The surface this nanobody covers is formed by two helices and neighboring loops, where hydrophobic side chains lie among acidic ones. It belongs to an Smr domain-containing protein from unclassified Gammaproteobacteria, and the sequence shown may be a single domain of that protein.

Target: MTNLKLDLHGFRHHEVPLKVENFLYLNQENMPILIICGNSQKMINIVKDVLEGIDCTFEIGSGINYGCIIVRKI

Starting nanobody: EVQLVESGGGLVQPGRSLTLSCAASGFTIGIYRMGWYRQAPGKQRELVAAIKLDEIDYADSVKGRFTISRDNAKNSIYLQMNSLRPEDTALYYCARRDKGWGGGDIYVWGQGTQVTVSS

Co-folded model of the target and the binder:
């Protein structure tokens, strides 16, 4: 099974909340979804804040999965 | 910037209908818990109706008379208020309810629109 991915490389930080929100809205029937933040703790924190506000189930990757966030359900 | 702008309030006679609108900007309304709240003078702000995805919740005092709806294309929610009573008189607010760190609620509020039901 191939997880749906939202790759945030190349997006400006201020654009990211809407990108994440729209992607989740359009793909809520296709969980889990992988969000690729890259090697930026600031990007990870921006995405984390959005996911907390929505009150969805998600996991932040660590180690070899650093920079990835898995959204399990909304 | 995240903003919520209510409109549609006014003075109406008992038994009449009114539709409130809330236009959202700066975020995608369809994935958040959105709601209508009201506050009468001297009383605490109370939930009237809320919507998240396909789940809708109403206060007991408005069930059967009020209907919340969402138009995702217009990034807006609405409150259809039928069979209005004087006790529905209040300042009506649109809000987005977020969960904060630690599980508490954090609200983004609009400015409010006044509904007055009077003979």
């Amino acid at each position: 099974m191939t997880n749906l991915k939202l790759d945030l490389h190349g997006f400006r930080h201020h654009e990211v909340p809407l990108k994440v929100e729209n992607f989740l809205y359009l793909n809520q029937e296709n969980m889990p979804i992988l969000i690729i933040c890259g090697n930026s703790q600031k990007m990870i924190n921006i995405v984390k804040d959005v996911l907390e506000g929505i009150d969805c189930t998600f996991e932040i990757g660590s180690g070899i999965n650093y920079g990835c966030i898995i959204v399990r359900k909304i | 910037e995240v903003q919520l702008v209510e409109s549609g309030g006014g003075l109406v006679q008992p038994g009449r209908s009114l539709t409130l609108s809330c236009a959202a900007s700066g975020f995608t309304i369809g994935i958040y818990r959105m709601g209508w709240y009201r506050q009468a003078p001297g009383k605490q702000r109370e939930l009237v109706a809320a919507i998240k995805l396909d789940e809708i919740d109403y206060a007991d005092s408005v069930k059967g008379r009020f209907t919340i709806s969402r138009d995702n294309a217009k990034n807006s929610i609405y409150l259809q208020m039928n069979s209005l009573r004087p006790e529905d008189t209040a300042l009506y607010y649109c809000a987005r309810r977020d969960k904060g760190w630690g599980g508490g609620d954090i609200y983004v509020w609009g400015q409010g629109t006044q509904v007055t039901v009077s003979s």

All structures, and the effect of every swap, are inferred from a prediction model rather than measured.

Target residues are labeled as such, and all others are the binder's. At the start, CDR1 residues Thr28 and Tyr32 hydrogen-bond to target Glu21, while Ile31 sits among target Leu24, Tyr25, Ile54 and Ile74. In CDR2, Lys52 bonds to the backbone of target Ile54, and Leu53 rests on target Ile74. Framework Asn72 meets target Tyr25, and CDR3 lies along target Lys48, Glu52, Gly53 and Asp55. Each step is compared with the baseline, the best design up to that point.

Step 1 is Tyr32Trp, and predicted affinity rises sharply. Like the tyrosine, the tryptophan hydrogen-bonds to target Glu21 and lies against target Glu21, Gly53 and Ile54, so its larger ring probably fills the same site better. In CDR3, Lys99 gains a backbone hydrogen bond with target Gly53 as Asp98 eases away. This variant becomes the baseline.

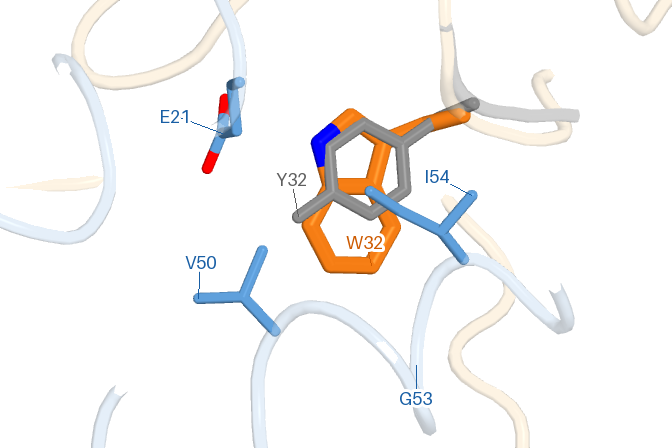
Tyr32Trp, old side chain in gray and new in orange, with target Glu21, Val50, Gly53 and Ile54 in blue. In every panel, a dashed line is a polar contact in that particular model; the text follows the consensus of the predictions, so the two can differ.

Step 2, Phe27Leu + Leu53Ala, ranks worse. Either residue at CDR1 position 27 only grazes target Leu18 and Glu21, but Ala53 no longer reaches target Ile74. That lost hydrophobic contact is the likelier cost, despite a new salt bridge between CDR3 Arg97 and target Asp55.

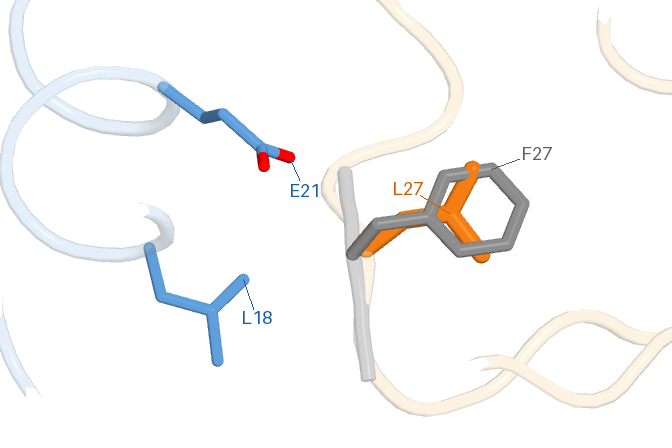
Phe27Leu beside target Leu18 and Glu21.

In step 3, Leu53Asn + Lys99Thr, predicted affinity falls steeply. In the baseline, Leu53 covers target Ile74 and Lys99 lies against target Asp55. The variant cannot be placed reliably, so the loss of a hydrophobic side chain and of a positive charge are only possible causes.

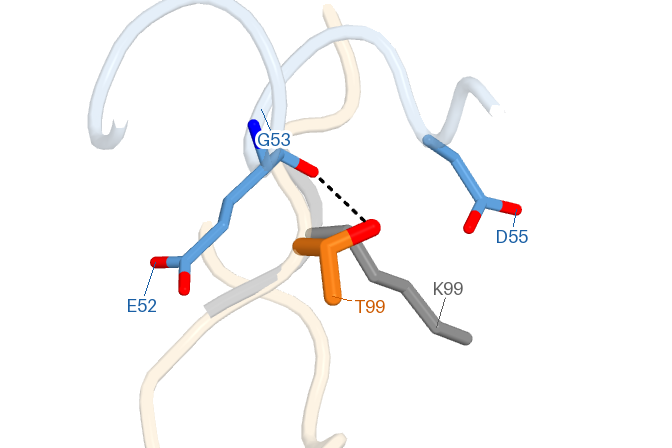
Lys99Thr with target Glu52, Gly53 and Asp55.

Step 4, Leu53Tyr + Lys99Arg, is computed to be unfavorable. Arg99 keeps the lysine's contacts, and Lys52 adds a bond to the backbone of target Asp55. Tyr53, however, leaves target Ile74 for target Gln28, which makes it the stronger suspect.

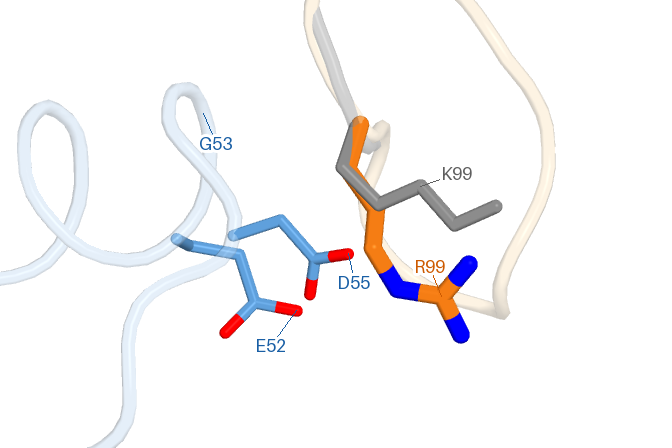
Lys99Arg near target Glu52, Gly53 and Asp55.

With Phe27Asp + Lys52Val in step 5, the design is predicted to bind far more weakly. No dependable pose emerges. Valine cannot replace the lysine's side-chain bond to target Ile54, and aspartate would bring negative charge near target Glu21; either could be responsible.

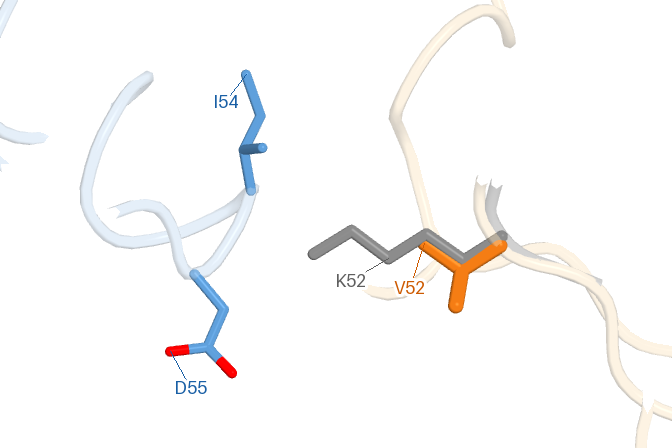
Lys52Val overlaid on the baseline pose, with target Ile54 and Asp55.

Step 6 makes two CDR3 swaps, Trp101Lys + Gly103Arg, and predicted affinity increases. Where the tryptophan leans on target Lys48 and Glu52, Lys101 forms a salt bridge with the glutamate, though it sits near the like charge of target Lys48. Arg103 has no lasting contact. Elsewhere, Lys52 reaches target Ile74 and the backbone of target Asp55, and Arg97 pairs with that aspartate. Added positive charge plausibly suits this acidic edge, and both swaps are carried forward.

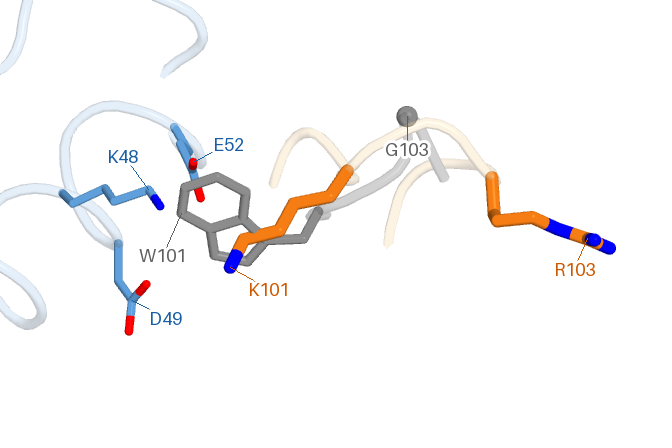
Trp101Lys + Gly103Arg with target Lys48, Asp49 and Glu52.

Step 7, Lys52Asp + Leu53His + Asp98Tyr, ranks far worse. The binder's placement is uncertain, but aspartate cannot donate the hydrogen bonds that Lys52 gives the target backbone, and it may be repelled by target Asp55. A more polar residue beside target Ile74, or a bulky one near target Gly53, could also contribute.

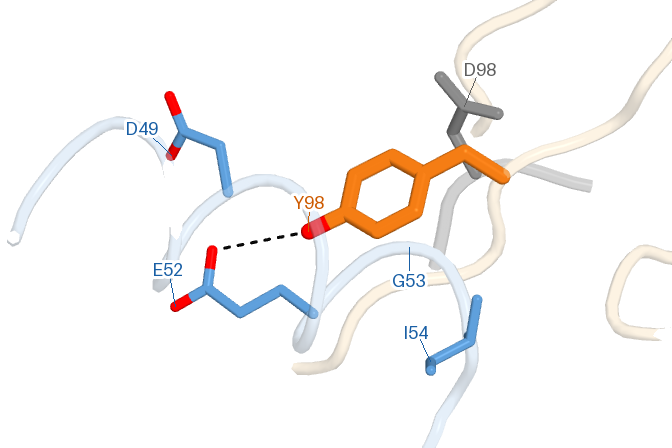
Asp98Tyr with target Asp49, Glu52, Gly53 and Ile54.

For step 8, Lys52Ile + Lys101Tyr, predicted affinity decreases greatly. The swaps remove two positive groups, one bonded to the backbone of target Ile54 and Asp55 and the other paired with target Glu52. The variant has no trustworthy pose, and the two effects cannot be separated.

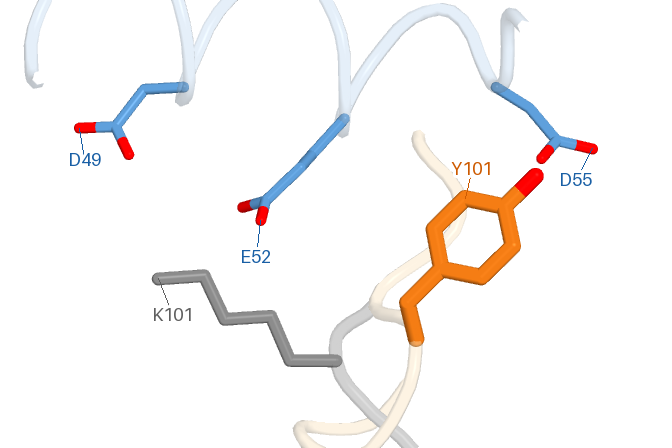
Lys101Tyr superposed on the baseline pose, near target Asp49, Glu52 and Asp55.

Step 9, Gly30Asn + Ile31Leu + Arg97Leu, is computed to be strongly unfavorable. Its geometry is unresolved. Leucine may fit the hydrophobic patch around target Leu24 and Tyr25 less well than the beta-branched Ile31, and Leu97 cannot form a salt bridge with target Asp55. Replacing Gly30 might also strain CDR1.

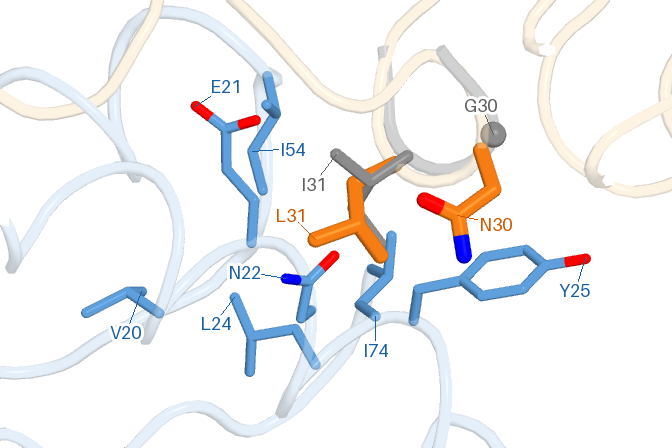
Gly30Asn + Ile31Leu on the baseline pose, with target Glu21, Leu24, Tyr25, Ile54 and Ile74.

Gly30Ile + Lys99Val + Lys101Ser make up step 10, and predicted affinity falls a long way. Again the model settles on no clear arrangement. CDR3 gives up the lysines facing target Asp55 and Glu52, while CDR1 takes on bulk near target Tyr25, and either change could matter.

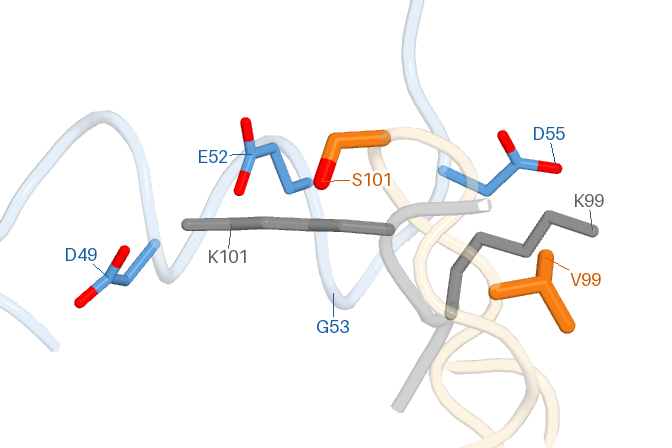
Lys99Val + Lys101Ser overlaid on the baseline pose, with target Asp49, Glu52, Gly53 and Asp55.

Step 11, Gly30Arg alone, is predicted to bind more weakly. Arginine lies against target Tyr25, which glycine only brushes, but Asn72 stops packing there. Thr28 also loses a hydrogen bond to target Glu21, and Lys52 loses one to target Asp55. The new side chain seems to gain its contact by disturbing others.

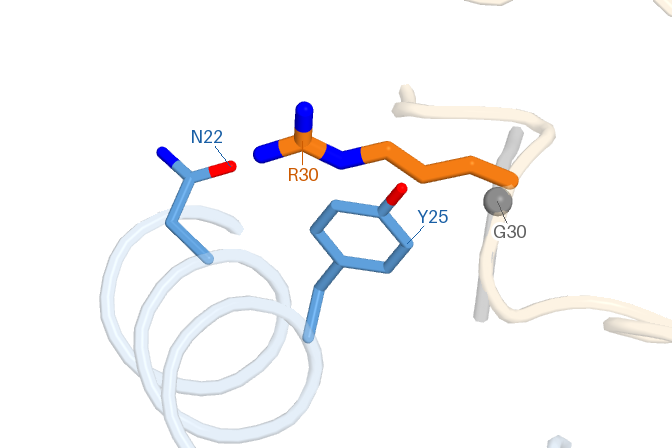
Gly30Arg beside target Asn22 and Tyr25.

Step 12, Trp32Arg + Lys101Tyr, ranks worse. Arg32 forms a salt bridge with target Glu21 and still touches target Ile54, but lacks the ring's packing against target Glu21 and Gly53. Tyr101 trades the salt bridge with target Glu52 for a hydrogen bond to target Asp55, and Lys52 loosens its hold. Charge pairing may be a poor substitute for the ring, though neither swap is isolated.

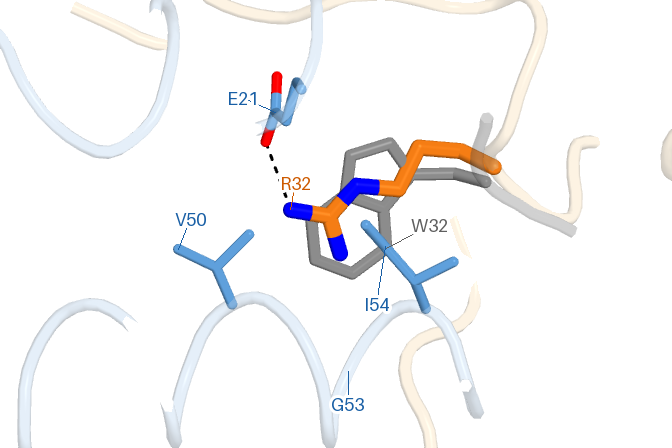
Trp32Arg with target Glu21, Val50, Gly53 and Ile54.

In step 13, Gly26Phe + Trp32Tyr + Lys52Asn, predicted affinity decreases sharply. Phe26 in CDR1 finds no stable partner, Tyr32 misses target Gly53, and the short Asn52 keeps none of the lysine's contacts. Arg97 also parts from target Asp55. The losses at positions 32 and 52 probably add together.

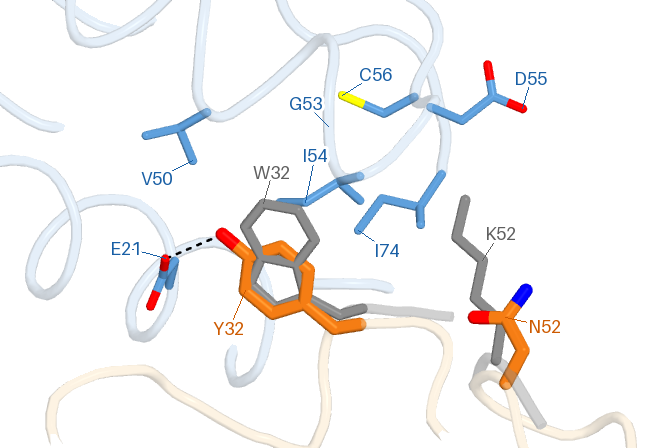
Trp32Tyr + Lys52Asn with target Glu21, Gly53, Ile54, Asp55 and Ile74.

Step 14, Lys99Arg + Lys101Tyr + Gly102Ser, is predicted to bind more tightly. Arg99 keeps the backbone bond with target Gly53 and adds a salt bridge with target Asp55. Tyr101 loses the salt bridge with target Glu52 but bonds to that residue through the backbone, and it removes the like charge near target Lys48. Ser102 makes no consistent contact. Better-placed charge may explain the gain, and the three swaps enter the baseline together.

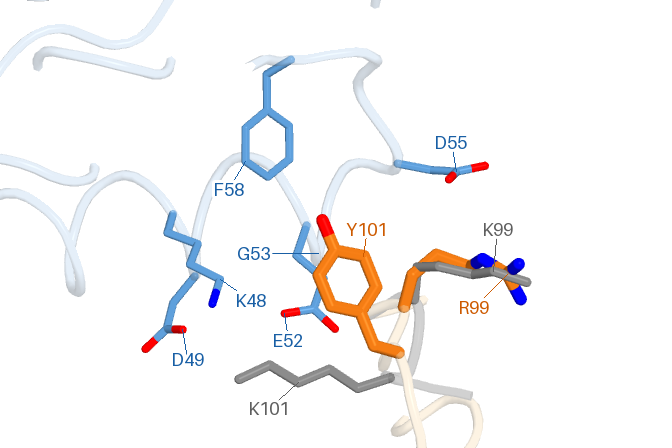
Lys99Arg + Lys101Tyr with target Lys48, Glu52, Gly53 and Asp55.

Step 15 is Trp32Tyr alone, which ranks far worse. Tyrosine touches the same target residues as tryptophan, yet Arg97 loses its salt bridge, Lys52 leaves target Ile74, and Arg99 no longer packs against target Gly53. Together with step 1, this suggests that the larger ring helps seat the other loops.

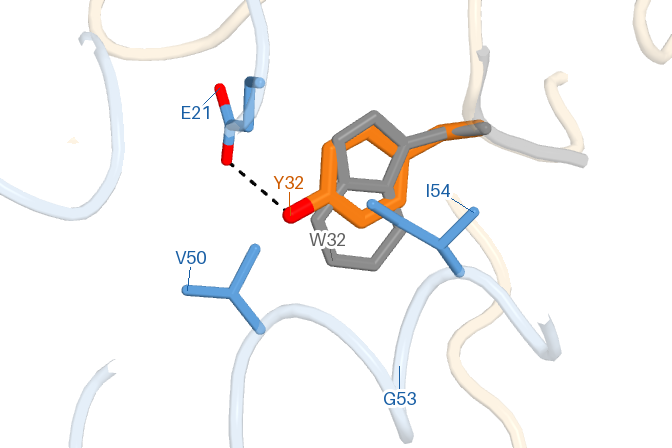
Trp32Tyr among target Glu21, Val50, Gly53 and Ile54.

Step 16, Gly30Ala + Leu53Phe + Arg97His, is computed to be highly unfavorable. Ala30 meets target Tyr25 while Asn72 stops packing there, echoing step 11. Phe53 retains the contact with target Ile74, but His97 forfeits the salt bridge with target Asp55, and Lys52 and Arg99 shed some packing. The missing charge pair is a plausible contributor.

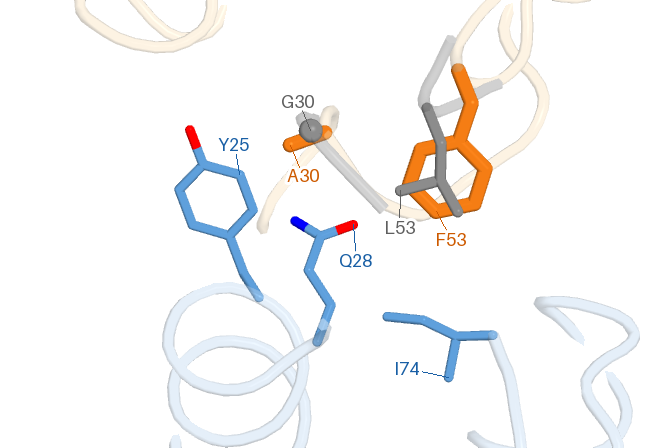
Gly30Ala + Leu53Phe with target Tyr25, Gln28 and Ile74.

With Thr28Asn in step 17, predicted affinity is essentially unchanged. Asparagine packs less against target Glu21 but preserves the backbone bond to it, the hydrogen bond to target Asn22 and the contact with target Tyr25. Either small polar residue appears to serve, and the baseline keeps threonine.

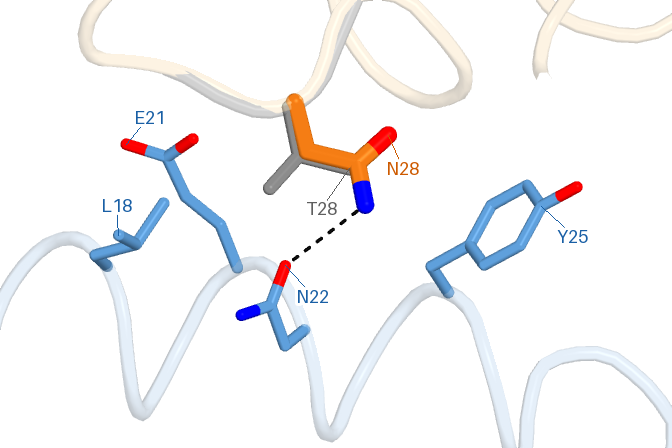
Thr28Asn with target Leu18, Glu21, Asn22 and Tyr25.

Step 18 is Leu53Tyr, and predicted affinity falls steeply. As in step 4, tyrosine rests on target Gln28 instead of target Ile74. Tyr101 also loses its backbone bond to target Glu52. The long, hydroxyl-tipped ring seems ill suited to the leucine's hydrophobic site.

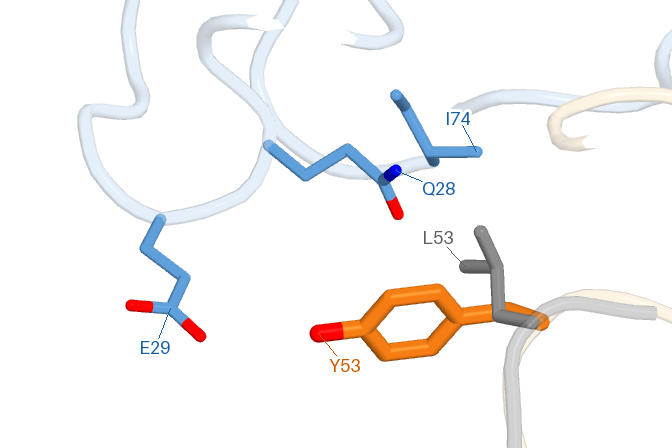
Leu53Tyr with target Gln28, Glu29 and Ile74.

The best design of the series is that of step 14, which ranks far better than the start and has a confidently predicted interface. It carries Tyr32Trp + Lys99Arg + Trp101Tyr + Gly102Ser + Gly103Arg.

Final nanobody: EVQLVESGGGLVQPGRSLTLSCAASGFTIGIWRMGWYRQAPGKQRELVAAIKLDEIDYADSVKGRFTISRDNAKNSIYLQMNSLRPEDTALYYCARRDRGYSRGDIYVWGQGTQVTVSS

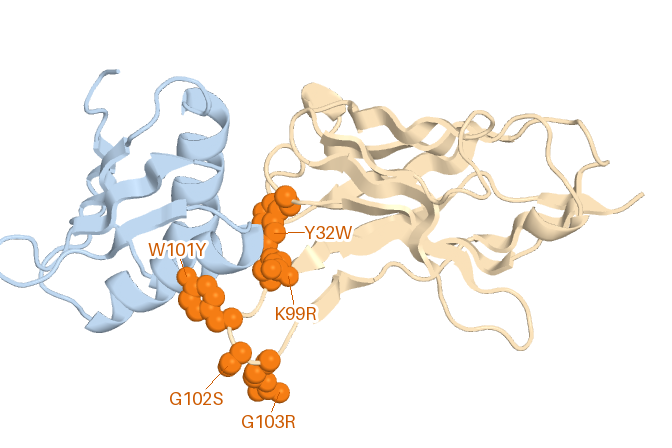
The final complex, target in pale blue and binder in pale orange, with side chains that differ from the start as orange spheres.

Against this target, the predictions favor a hydrophobic center with positive charge along the acidic edge. The clearest preferences are tryptophan over tyrosine at position 32, against target Glu21, Gly53 and Ile54, and leucine over tyrosine at 53, against target Ile74. Ile31 fills the patch around target Leu24 and Tyr25, Asn72 bonds to that tyrosine, and position 28 accepts threonine or asparagine.

Evidence for the charged positions comes only from combined swaps. It favors Lys52 bonding to the backbone of target Ile54 and Asp55, and arginines at 97 and 99 pairing with target Asp55. Position 101 can meet target Glu52 with lysine or tyrosine, depending on the accompanying swaps. The predictions argue against adding a side chain at Gly30, giving up the contact between position 53 and target Ile74, and replacing Trp32, Lys52 or Arg97.